Engineer: A lone tryptophan sits in a helix at this site, among charged residues and small hydrophobic patches. The target is a Methanopyri protein containing a pyruvate/ketoisovalerate oxidoreductase catalytic domain, and the binder is a nanobody, numbered sequentially along its chain.

Target: MIIAIVGGRGDGFTRVLRGLRCVLEEAGHDVGVLAMPQSTGGVGRKRPDSYSWDADVVIATTDRCSACDVALILSKHGSCVNAPEAVFDSDNPTFSGFEPPERWVPVPCRRVASEARAPVVPGLVLLGALCALKDLCSPDDIEKGLVEAEGPVGAVSARAALAGWEYVRGRI

Starting nanobody: EVQLQASGGGLVQAGGSLRLSCAASRSISSMTSIGWYRQAPGKQRELVASIIGSSFILYPDSVKGRFAISRDNAENTVYLQMNSLKPEDTAVYYCNTYMGRREWFWGQGTQVTVSS

The predicted pose of the binder on its target:
């Protein structure tokens, strides 16, 4: 399965990526991360071909998501959103007036996080929403995985993700 | 297969209280989530209270501080204590469980009517 994380600077992309990897590993997935540089700086350095394509879940960034199974969309800044399914932050102003494809699930991340008393990065709500949409993990995996990713602060992040998980579960 | 039996609805005056019960045909300790939803005429079904995983409880702002969800694993029963009831709380209340793997079950609804 290829999961695309789509967003721009300031969307909390790195925190969401780390959290999602830890949650999926807690759930027992063999997780590969395919991150692409957003800026090239003009001088590319060849890396060894150490990408893990034999993983059962691959998390890809914007530049490599021309074909993905599902997207986690933090803001409508990304251009490569050809995903059959997605979760997106409908409270993000970049989606104002947006008509989503039928299988894209709008998640009001600010409202959901506030109700969970977890006013953290909206992408953590989407992390839980994605896990419910694709049946990727249990609530226990979310709690353990976010504590692994963030230490004790991860308990607040887990509340946001669990609320996102319940939001999608209650609507599918 | 899980069967859920909701009861305890009725007519109550504003400011009053009701306690809803949902009896499950199987152990509720194995459920990944269990909770209460409501639907008023002409409105979408909405979450009222949920127990997620082992101990996380979620309320929407509309009921927070007025409603309390609890469970009795020995009796396989989930409760919703509803206090300070408002006419806006008038709806059919449903209990629901999620077993994981897209297996979810709905109880038959119980009517709650709050008169002004």
């Amino acid at each position: 399965m290829i999961i695309a994380i789509v967003g721009g600077r300031g969307d909390g992309f790195t925190r969401v990526l780390r959290g999602l990897r830890c949650v999926l590993e807690e759930a027992g997935h063999d997780v590969g991360v395919l991150a692409m540089p957003q800026s090239t700086g003009g001088v590319g350095r060849k890396r060894p071909d150490s990408y893990s394509w034999d993983a059962d879940v691959v998390i890809a960034t914007t530049d490599r998501c021309s074909a993905c199974d599902v997207a986690l969309i933090l803001s409508k800044h990304g251009s490569c959103v050809n995903a059959p399914e997605a979760v997106f932050d409908s409270d993000n102003p970049t989606f104002s007036g947006f008509e989503p494809p039928e299988r894209w699930v709008p998640v009001p991340c600010r409202r959901v996080a506030s109700e969970a008393r977890a006013p953290v990065v909206p992408g953590l709500v989407l992390l839980g929403a994605l896990c419910a949409l694709k049946d990727l993990c249990s609530p226990d995996d979310i709690e353990k995985g976010l504590v692994e990713a963030e230490g004790p602060v991860g308990a607040v992040s887990a509340r946001a993700a669990l609320a996102g998980w319940e939001y999608v579960r209650g609507r599918i | 297969e899980v069967q859920l039996q909701a009861s305890g609805g009725g007519l109550v005056q504003a400011g009053g209280s009701l306690r809803l019960s949902c009896a499950a045909s199987r152990s509720i300790s194995s459920m990944t989530s269990i909770g209460w939803y409501r639907q008023a005429p002409g409105k979408q079904r909405e979450l009222v209270a949920s127990i997620i995983g082992s101990s996380f409880i979620l309320y929407p702002d509309s009921v927070k501080g007025r409603f309390a969800i609890s469970r009795d694993n020995a009796e396989n029963t989930v409760y919703l204590q509803m206090n300070s009831l408002k006419p806006e709380d008038t709806a059919v209340y449903y209990c629901n469980t999620y077993m994981g793997r897209r297996e979810w079950f709905w109880g038959q609804g119980t009517q709650v009517t709050v008169s002004s």

Analyst: All structures and effects here are computed, and none is confirmed by experiment. That tryptophan is the target's W165, touched by the binder's I52 in CDR2 and Y98 in CDR3. Nearby, the binder's framework Y37 hydrogen-bonds to the target's E166 and R169. Each variant is compared with the parent, the best design so far.

Engineer: Is the variant with G53→V, Y98→W and R102→F going to bind the target worse?

Analyst: Yes, far worse in the prediction, with no reliable pose. In the parent, CDR2's G53 grazes the target's P139, Y98 lies against its W165 and R169, and CDR3's R102 hydrogen-bonds to its L133 backbone. Added bulk or the loss of that bond could be responsible.

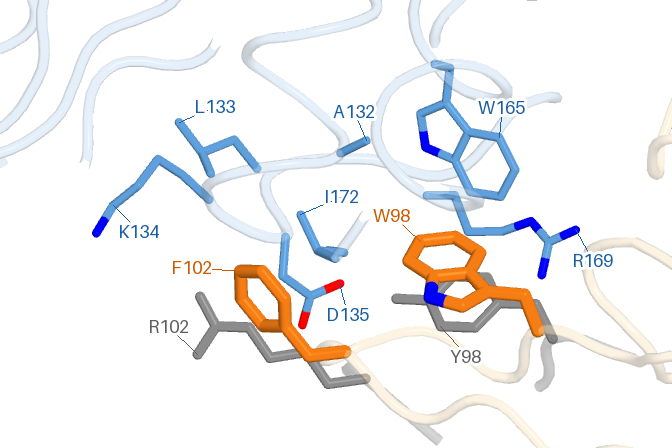
R102→F and Y98→W overlaid on the parent's pose near target L133, W165 and R169, with old side chains gray, new ones orange and target residues blue. Here and below, any dashes link polar atoms that lie close in one sampled model; a bond that most other predictions lack is treated as absent in the text.

Engineer: Tell me plainly whether combining S33→A, M99→L and R102→N helps or harms binding.

Analyst: It is predicted to harm, and the placement becomes uncertain. Alanine in CDR1 cannot make S33's hydrogen bond to the target's R169, and asparagine may be too short to replace R102. M99, in CDR3, has no stable contact to lose.

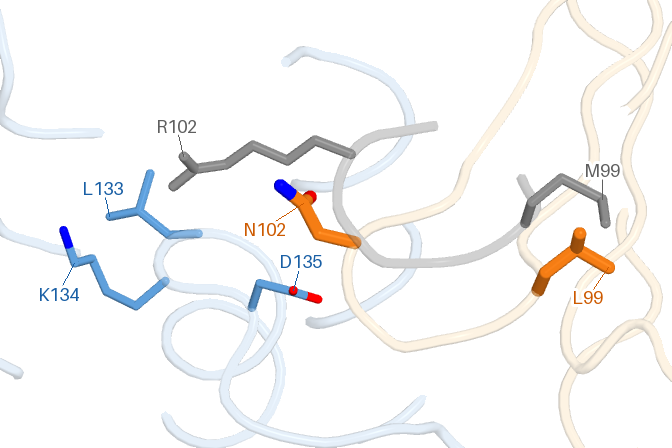
R102→N and M99→L near target L133, K134 and D135.

Engineer: How does W104→D alter the way the binder recognises the target?

Analyst: Predicted recognition improves. This CDR3 position trades packing against the target's I172 for a salt bridge with its R169. Pairing with that positive charge is apparently worth more than the large ring's contact. This variant becomes the parent.

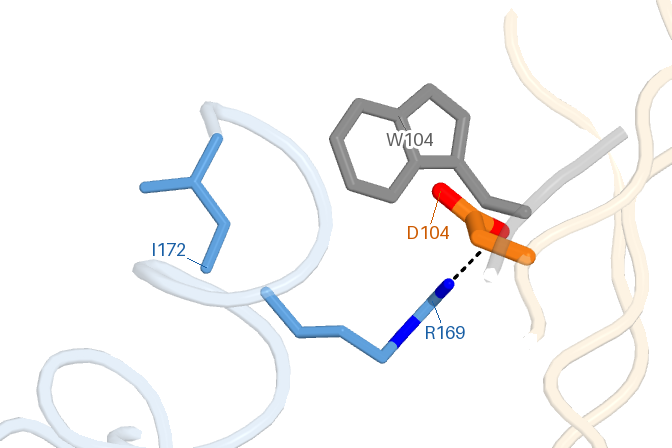
W104→D with target R169 and I172.

Engineer: Is G100→R going to bind worse?

Analyst: Yes, worse in the model. Neither residue at this CDR3 position holds a contact with the target, and the binder's R102 even gains a backbone hydrogen bond to the target's D135. The contacts leave the decline unexplained.

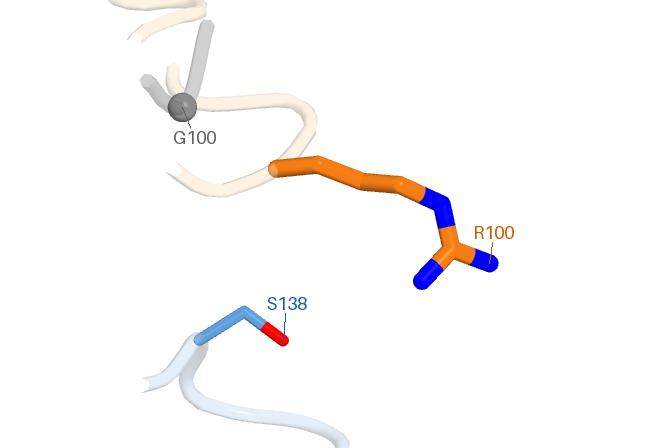
G100→R near target S138.

Engineer: Do T32→S, I52→L and R101→P together help or harm?

Analyst: They help, by prediction. In CDR1, T32 rests on the target's P139, whereas serine hydrogen-bonds to its S138 and D140 backbone. L52 keeps the target's P139 and L162 and touches W165 in place of E166. In CDR3, P101 settles against the target's D135, which arginine only brushes.

Elsewhere, the binder's S54 gains hydrogen bonds to the target's E143, and Y98 gains one to its C137 backbone, while binder S33 and S50 lose contacts with target E166, and Y37 with G170. The binder seems to reseat slightly, so no single substitution gets the credit. All three carry forward.

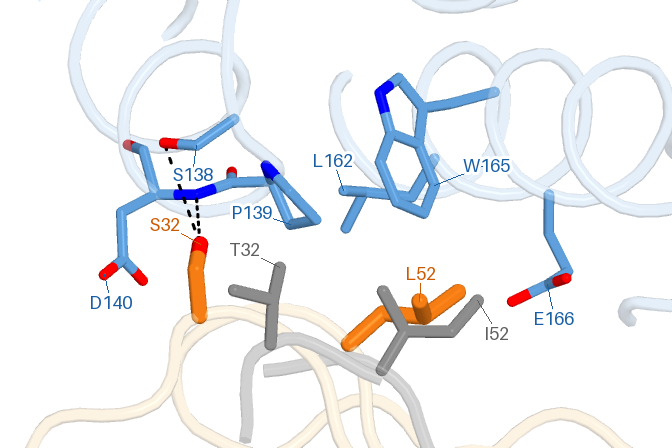
I52→L and T32→S with target S138, P139, D140, L162, W165 and E166.

Engineer: What do I34→L, L58→I and M99→K do to recognition?

Analyst: It improves in the model. In CDR2, I58 keeps leucine's packing on the target's A116 and A163 and adds E166, perhaps because its branching fits that shallow surface. K99 just skims the target's S138, and CDR1 position 34 stays out of contact. Their shares are unresolved, and this is the new parent.

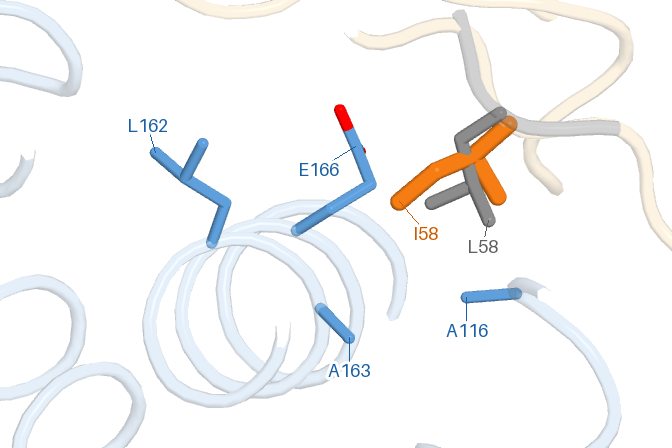
L58→I with target A116, L162, A163 and E166.

Engineer: Will S54→T, F56→Y and Y59→R make it bind worse?

Analyst: Yes, much worse as modelled, without a dependable pose. All are in CDR2. The parent's S54 bonds to the target's E143, F56 covers its A116, R159 and L162, and Y59 grazes its E115. An extra methyl or hydroxyl might crowd those contacts, but the cause isn't isolated.

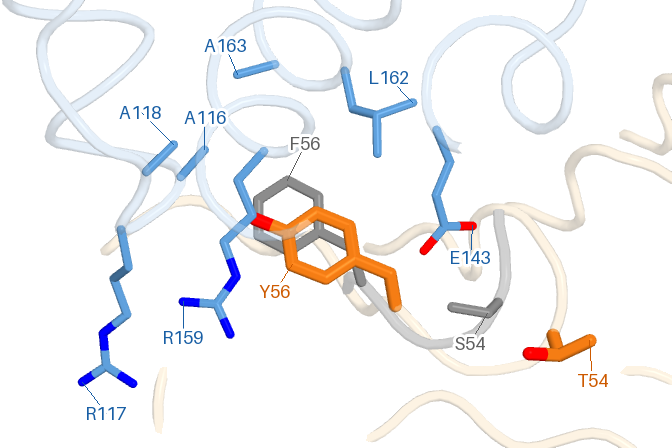
F56→Y and S54→T near target A116, E143, R159 and L162.

Engineer: Tell me plainly whether P101→R helps or harms.

Analyst: Neither, really, in the prediction. The restored arginine still packs on the target's D135, and adds contact with its L136 and a hydrogen bond to its H29. Extra contacts need not bring a net gain, and proline seems inessential here. The parent keeps P101.

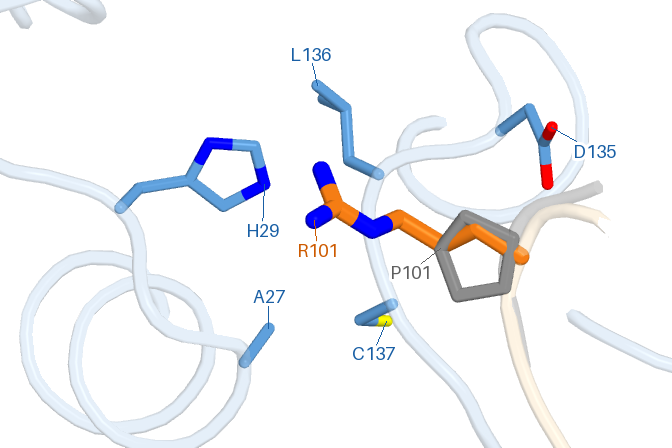
P101→R with target H29, D135 and L136.

Engineer: How do S32→N, I58→F and Y98→V alter recognition?

Analyst: Predicted recognition worsens sharply, and no convincing complex forms. The parent's Y98 now hydrogen-bonds to the target's D135 and C137 backbone while packing on its S138, P139, W165 and R169. Valine could hardly span that, and the larger residues at 32 and 58 may also disturb close fits.

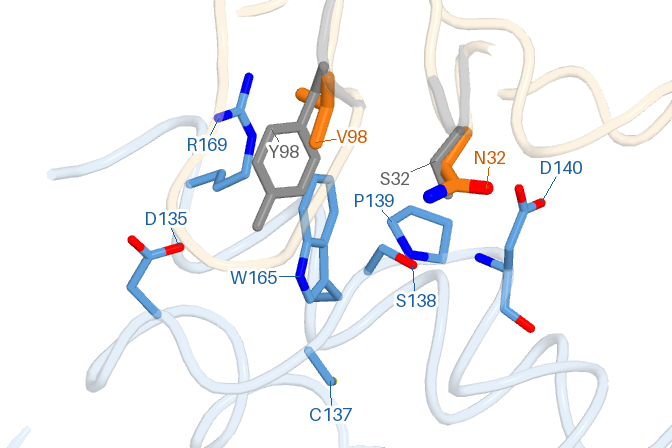
Y98→V and S32→N overlaid on the parent's pose near target S138, P139, D140 and W165.

Engineer: Is the variant with S33→A, S55→G and K99→G going to bind worse?

Analyst: Yes, far worse by prediction, with its position unresolved. The contacts say little about why: S33 only brushes the target's P139 and W165, K99 skims its S138, and CDR2's S55 makes no lasting contact. Two new glycines may loosen the loops.

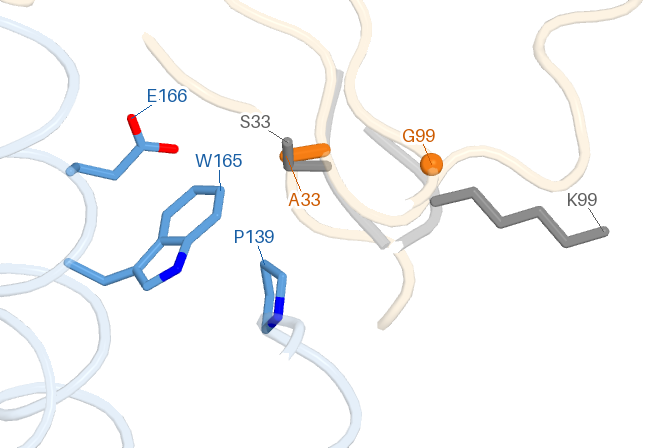
S33→A and K99→G near target P139, W165 and E166.

Engineer: Do S54→G, F56→L and Y98→F help or harm?

Analyst: They are predicted to harm. F98 keeps the ring's packing but, lacking a hydroxyl, loses the hydrogen bonds to the target's D135 and C137. L56 no longer reaches the target's A116, and G54 keeps only the backbone bond to its E143. Any of these losses could contribute.

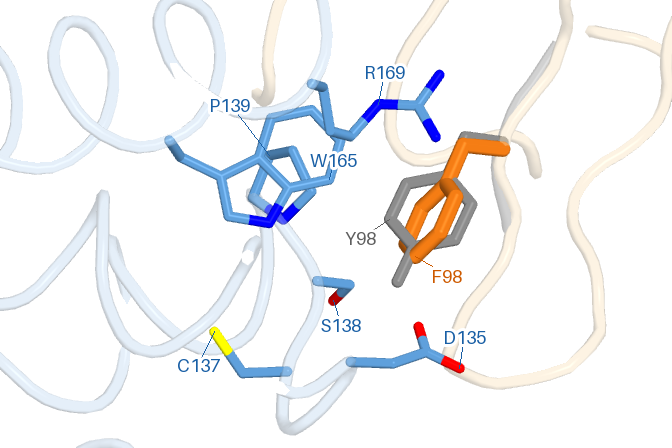
Y98→F with target D135, C137, P139, W165 and R169.

Engineer: How does recognition change with S32→T, G53→Y and P101→Y?

Analyst: It worsens greatly in the model, which finds no trustworthy pose. The parent's G53 lies just against the target's P139, D140 and E143, so a ring may not fit there. Threonine could also upset S32's hydrogen bonds, or tyrosine the packing of position 101 on the target's D135.

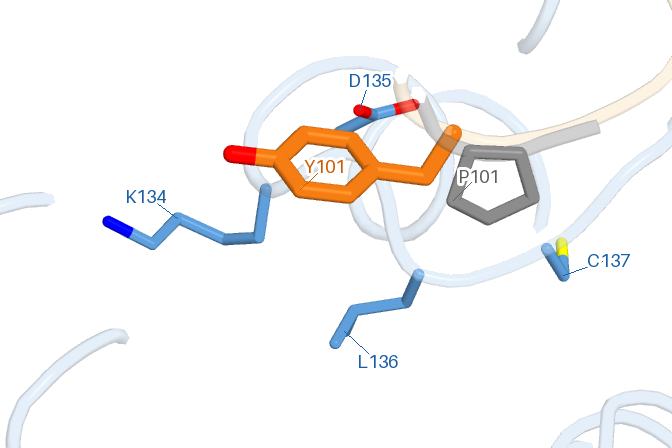
P101→Y overlaid on the parent's pose near target K134, D135, L136 and C137.

Engineer: Will S32→V, S50→D and Y98→M bind worse?

Analyst: Yes, much worse as computed, with no settled placement. Valine and methionine lack the hydroxyls of S32 and Y98. In CDR2, the parent's S50 hydrogen-bonds to the target's E166, so aspartate would probably put two negative charges together.

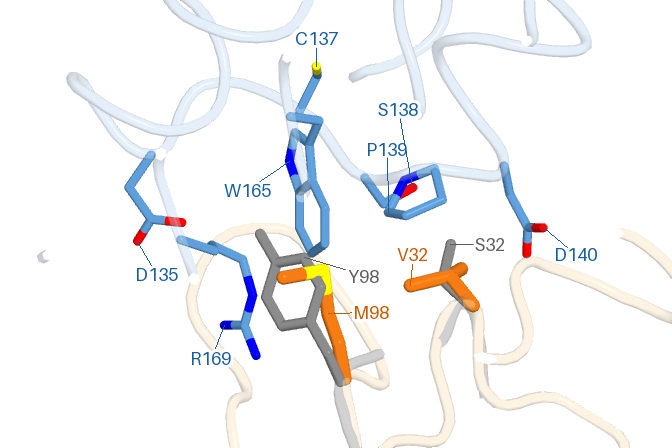
Y98→M and S32→V overlaid on the parent's pose near target D135, S138, D140 and W165.

Engineer: Tell me plainly whether S33→T alone helps or harms.

Analyst: It harms badly in the prediction, and the pose becomes unreliable. Serine's light touch on the target's P139 and W165 doesn't explain so large an effect. Threonine's methyl may crowd the site or shift CDR1. Since both alanine variants also fare worse, smallness alone may not suffice.

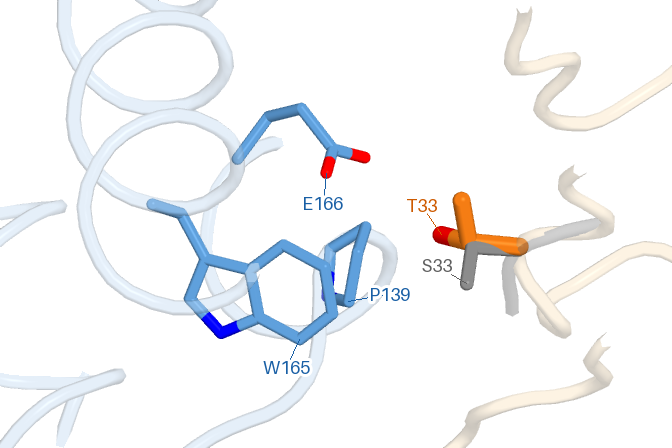
S33→T overlaid on the parent's pose near target P139, W165 and E166.

Engineer: How does S33→T combined with Y98→L and P101→I alter recognition?

Analyst: Modelled recognition is far worse, again without a credible pose. Leucine lacks Y98's ring and hydroxyl, and isoleucine changes the side chain facing the target's D135. But S33→T does comparable damage alone, so this says little about the other two.

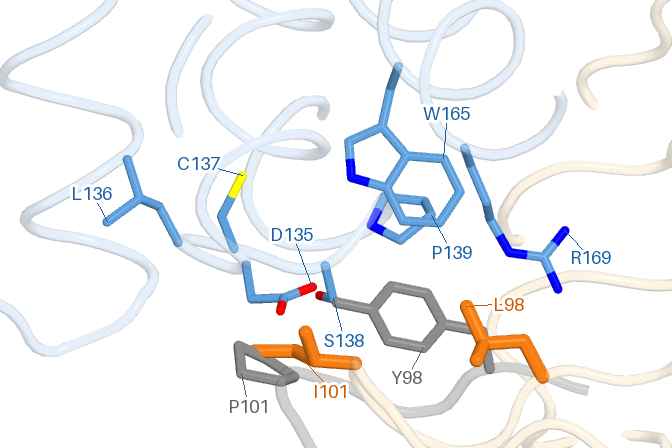
Y98→L and P101→I near target D135, C137, P139 and W165.

Engineer: Is the variant with S32→D, G53→Q and D104→T going to bind worse?

Analyst: Yes, far worse by prediction, and its docking is uncertain. Aspartate at 32 would bring negative charge beside the target's D140, glutamine adds bulk at 53, and threonine cannot form the salt bridge to the target's R169. Each is a plausible cause.

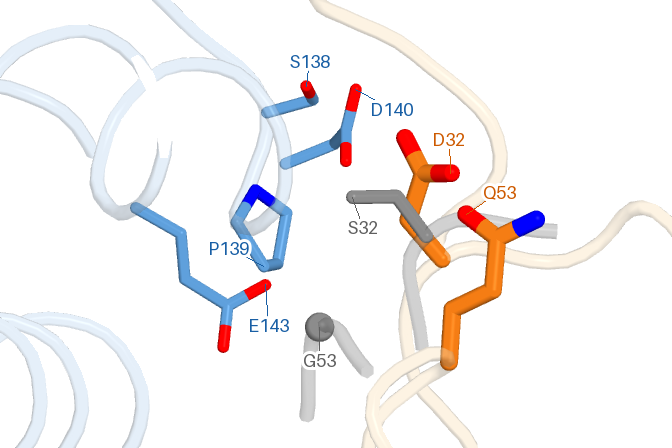
S32→D and G53→Q near target S138, P139, D140 and E143.

Engineer: Does I58→T help or harm?

Analyst: It is predicted to harm severely, leaving no clear pose. Isoleucine packs on the target's A116, A163 and E166. Threonine keeps the branching but is smaller and polar. Leucine also supports a pose here, so the patch seems to need enough nonpolar bulk.

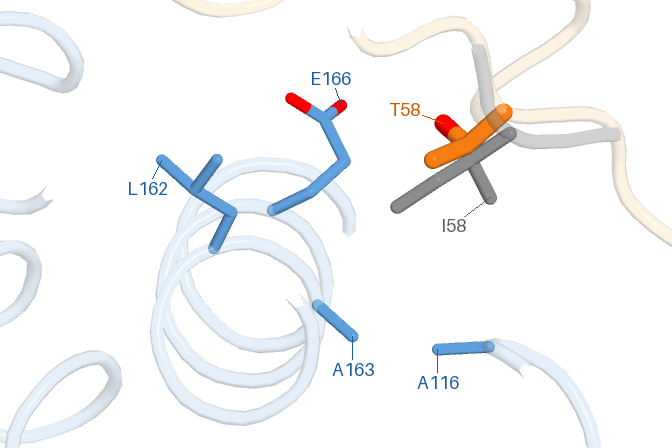
I58→T near target A116, L162, A163 and E166.

Engineer: How does S54→A alter recognition?

Analyst: Predicted recognition is essentially unchanged. Alanine loses the side-chain hydrogen bond to the target's E143 but keeps the backbone one, which suggests the hydroxyl adds little. The parent keeps S54.

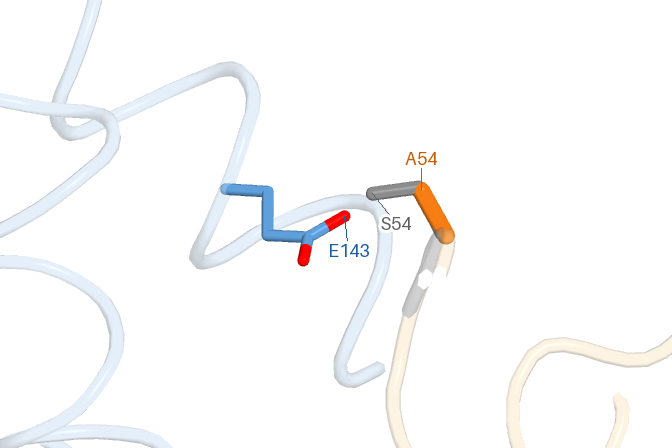
S54→A with target E143.

Engineer: Which design is best overall?

Analyst: The parent carrying T32→S, I34→L, I52→L, L58→I, M99→K, R101→P and W104→D. It is predicted to bind far better than the start, with a confidently modelled interface.

Final nanobody: EVQLQASGGGLVQAGGSLRLSCAASRSISSMSSLGWYRQAPGKQRELVASILGSSFIIYPDSVKGRFAISRDNAENTVYLQMNSLKPEDTAVYYCNTYKGPREDFWGQGTQVTVSS

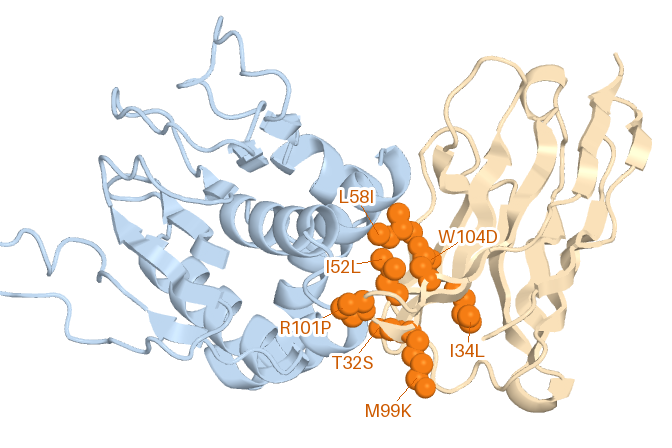
The whole final complex, with the target pale blue, the binder pale orange and side chains that differ from the start as orange spheres.

Engineer: What does this target want from a binder?

Analyst: The predictions favor a hydrophobic core ringed by polar partners. The binder's L52, F56 and I58 cover the target's P139, W165, L162, A163 and A116. Tyrosine at 98 supplies both a ring for packing and hydrogen bonds toward the target's D135 and C137, though it is never substituted alone.

Around that core, they favor an acid at 104 for the target's R169, supported by the binder's N96, and hydroxyls at 37 and 50 for the target's E166. Serine at 32 suits the target's S138 and D140. Position 54 accepts serine or alanine, and 101 proline or arginine.

The clearest things to avoid are threonine at 33 or 58 and arginine at 100, each predicted to weaken binding on its own. On weaker evidence from combined substitutions, the predictions also disfavor replacing Y98, adding bulk at 53, or placing acids at 32 or 50 beside the target's own carboxylates.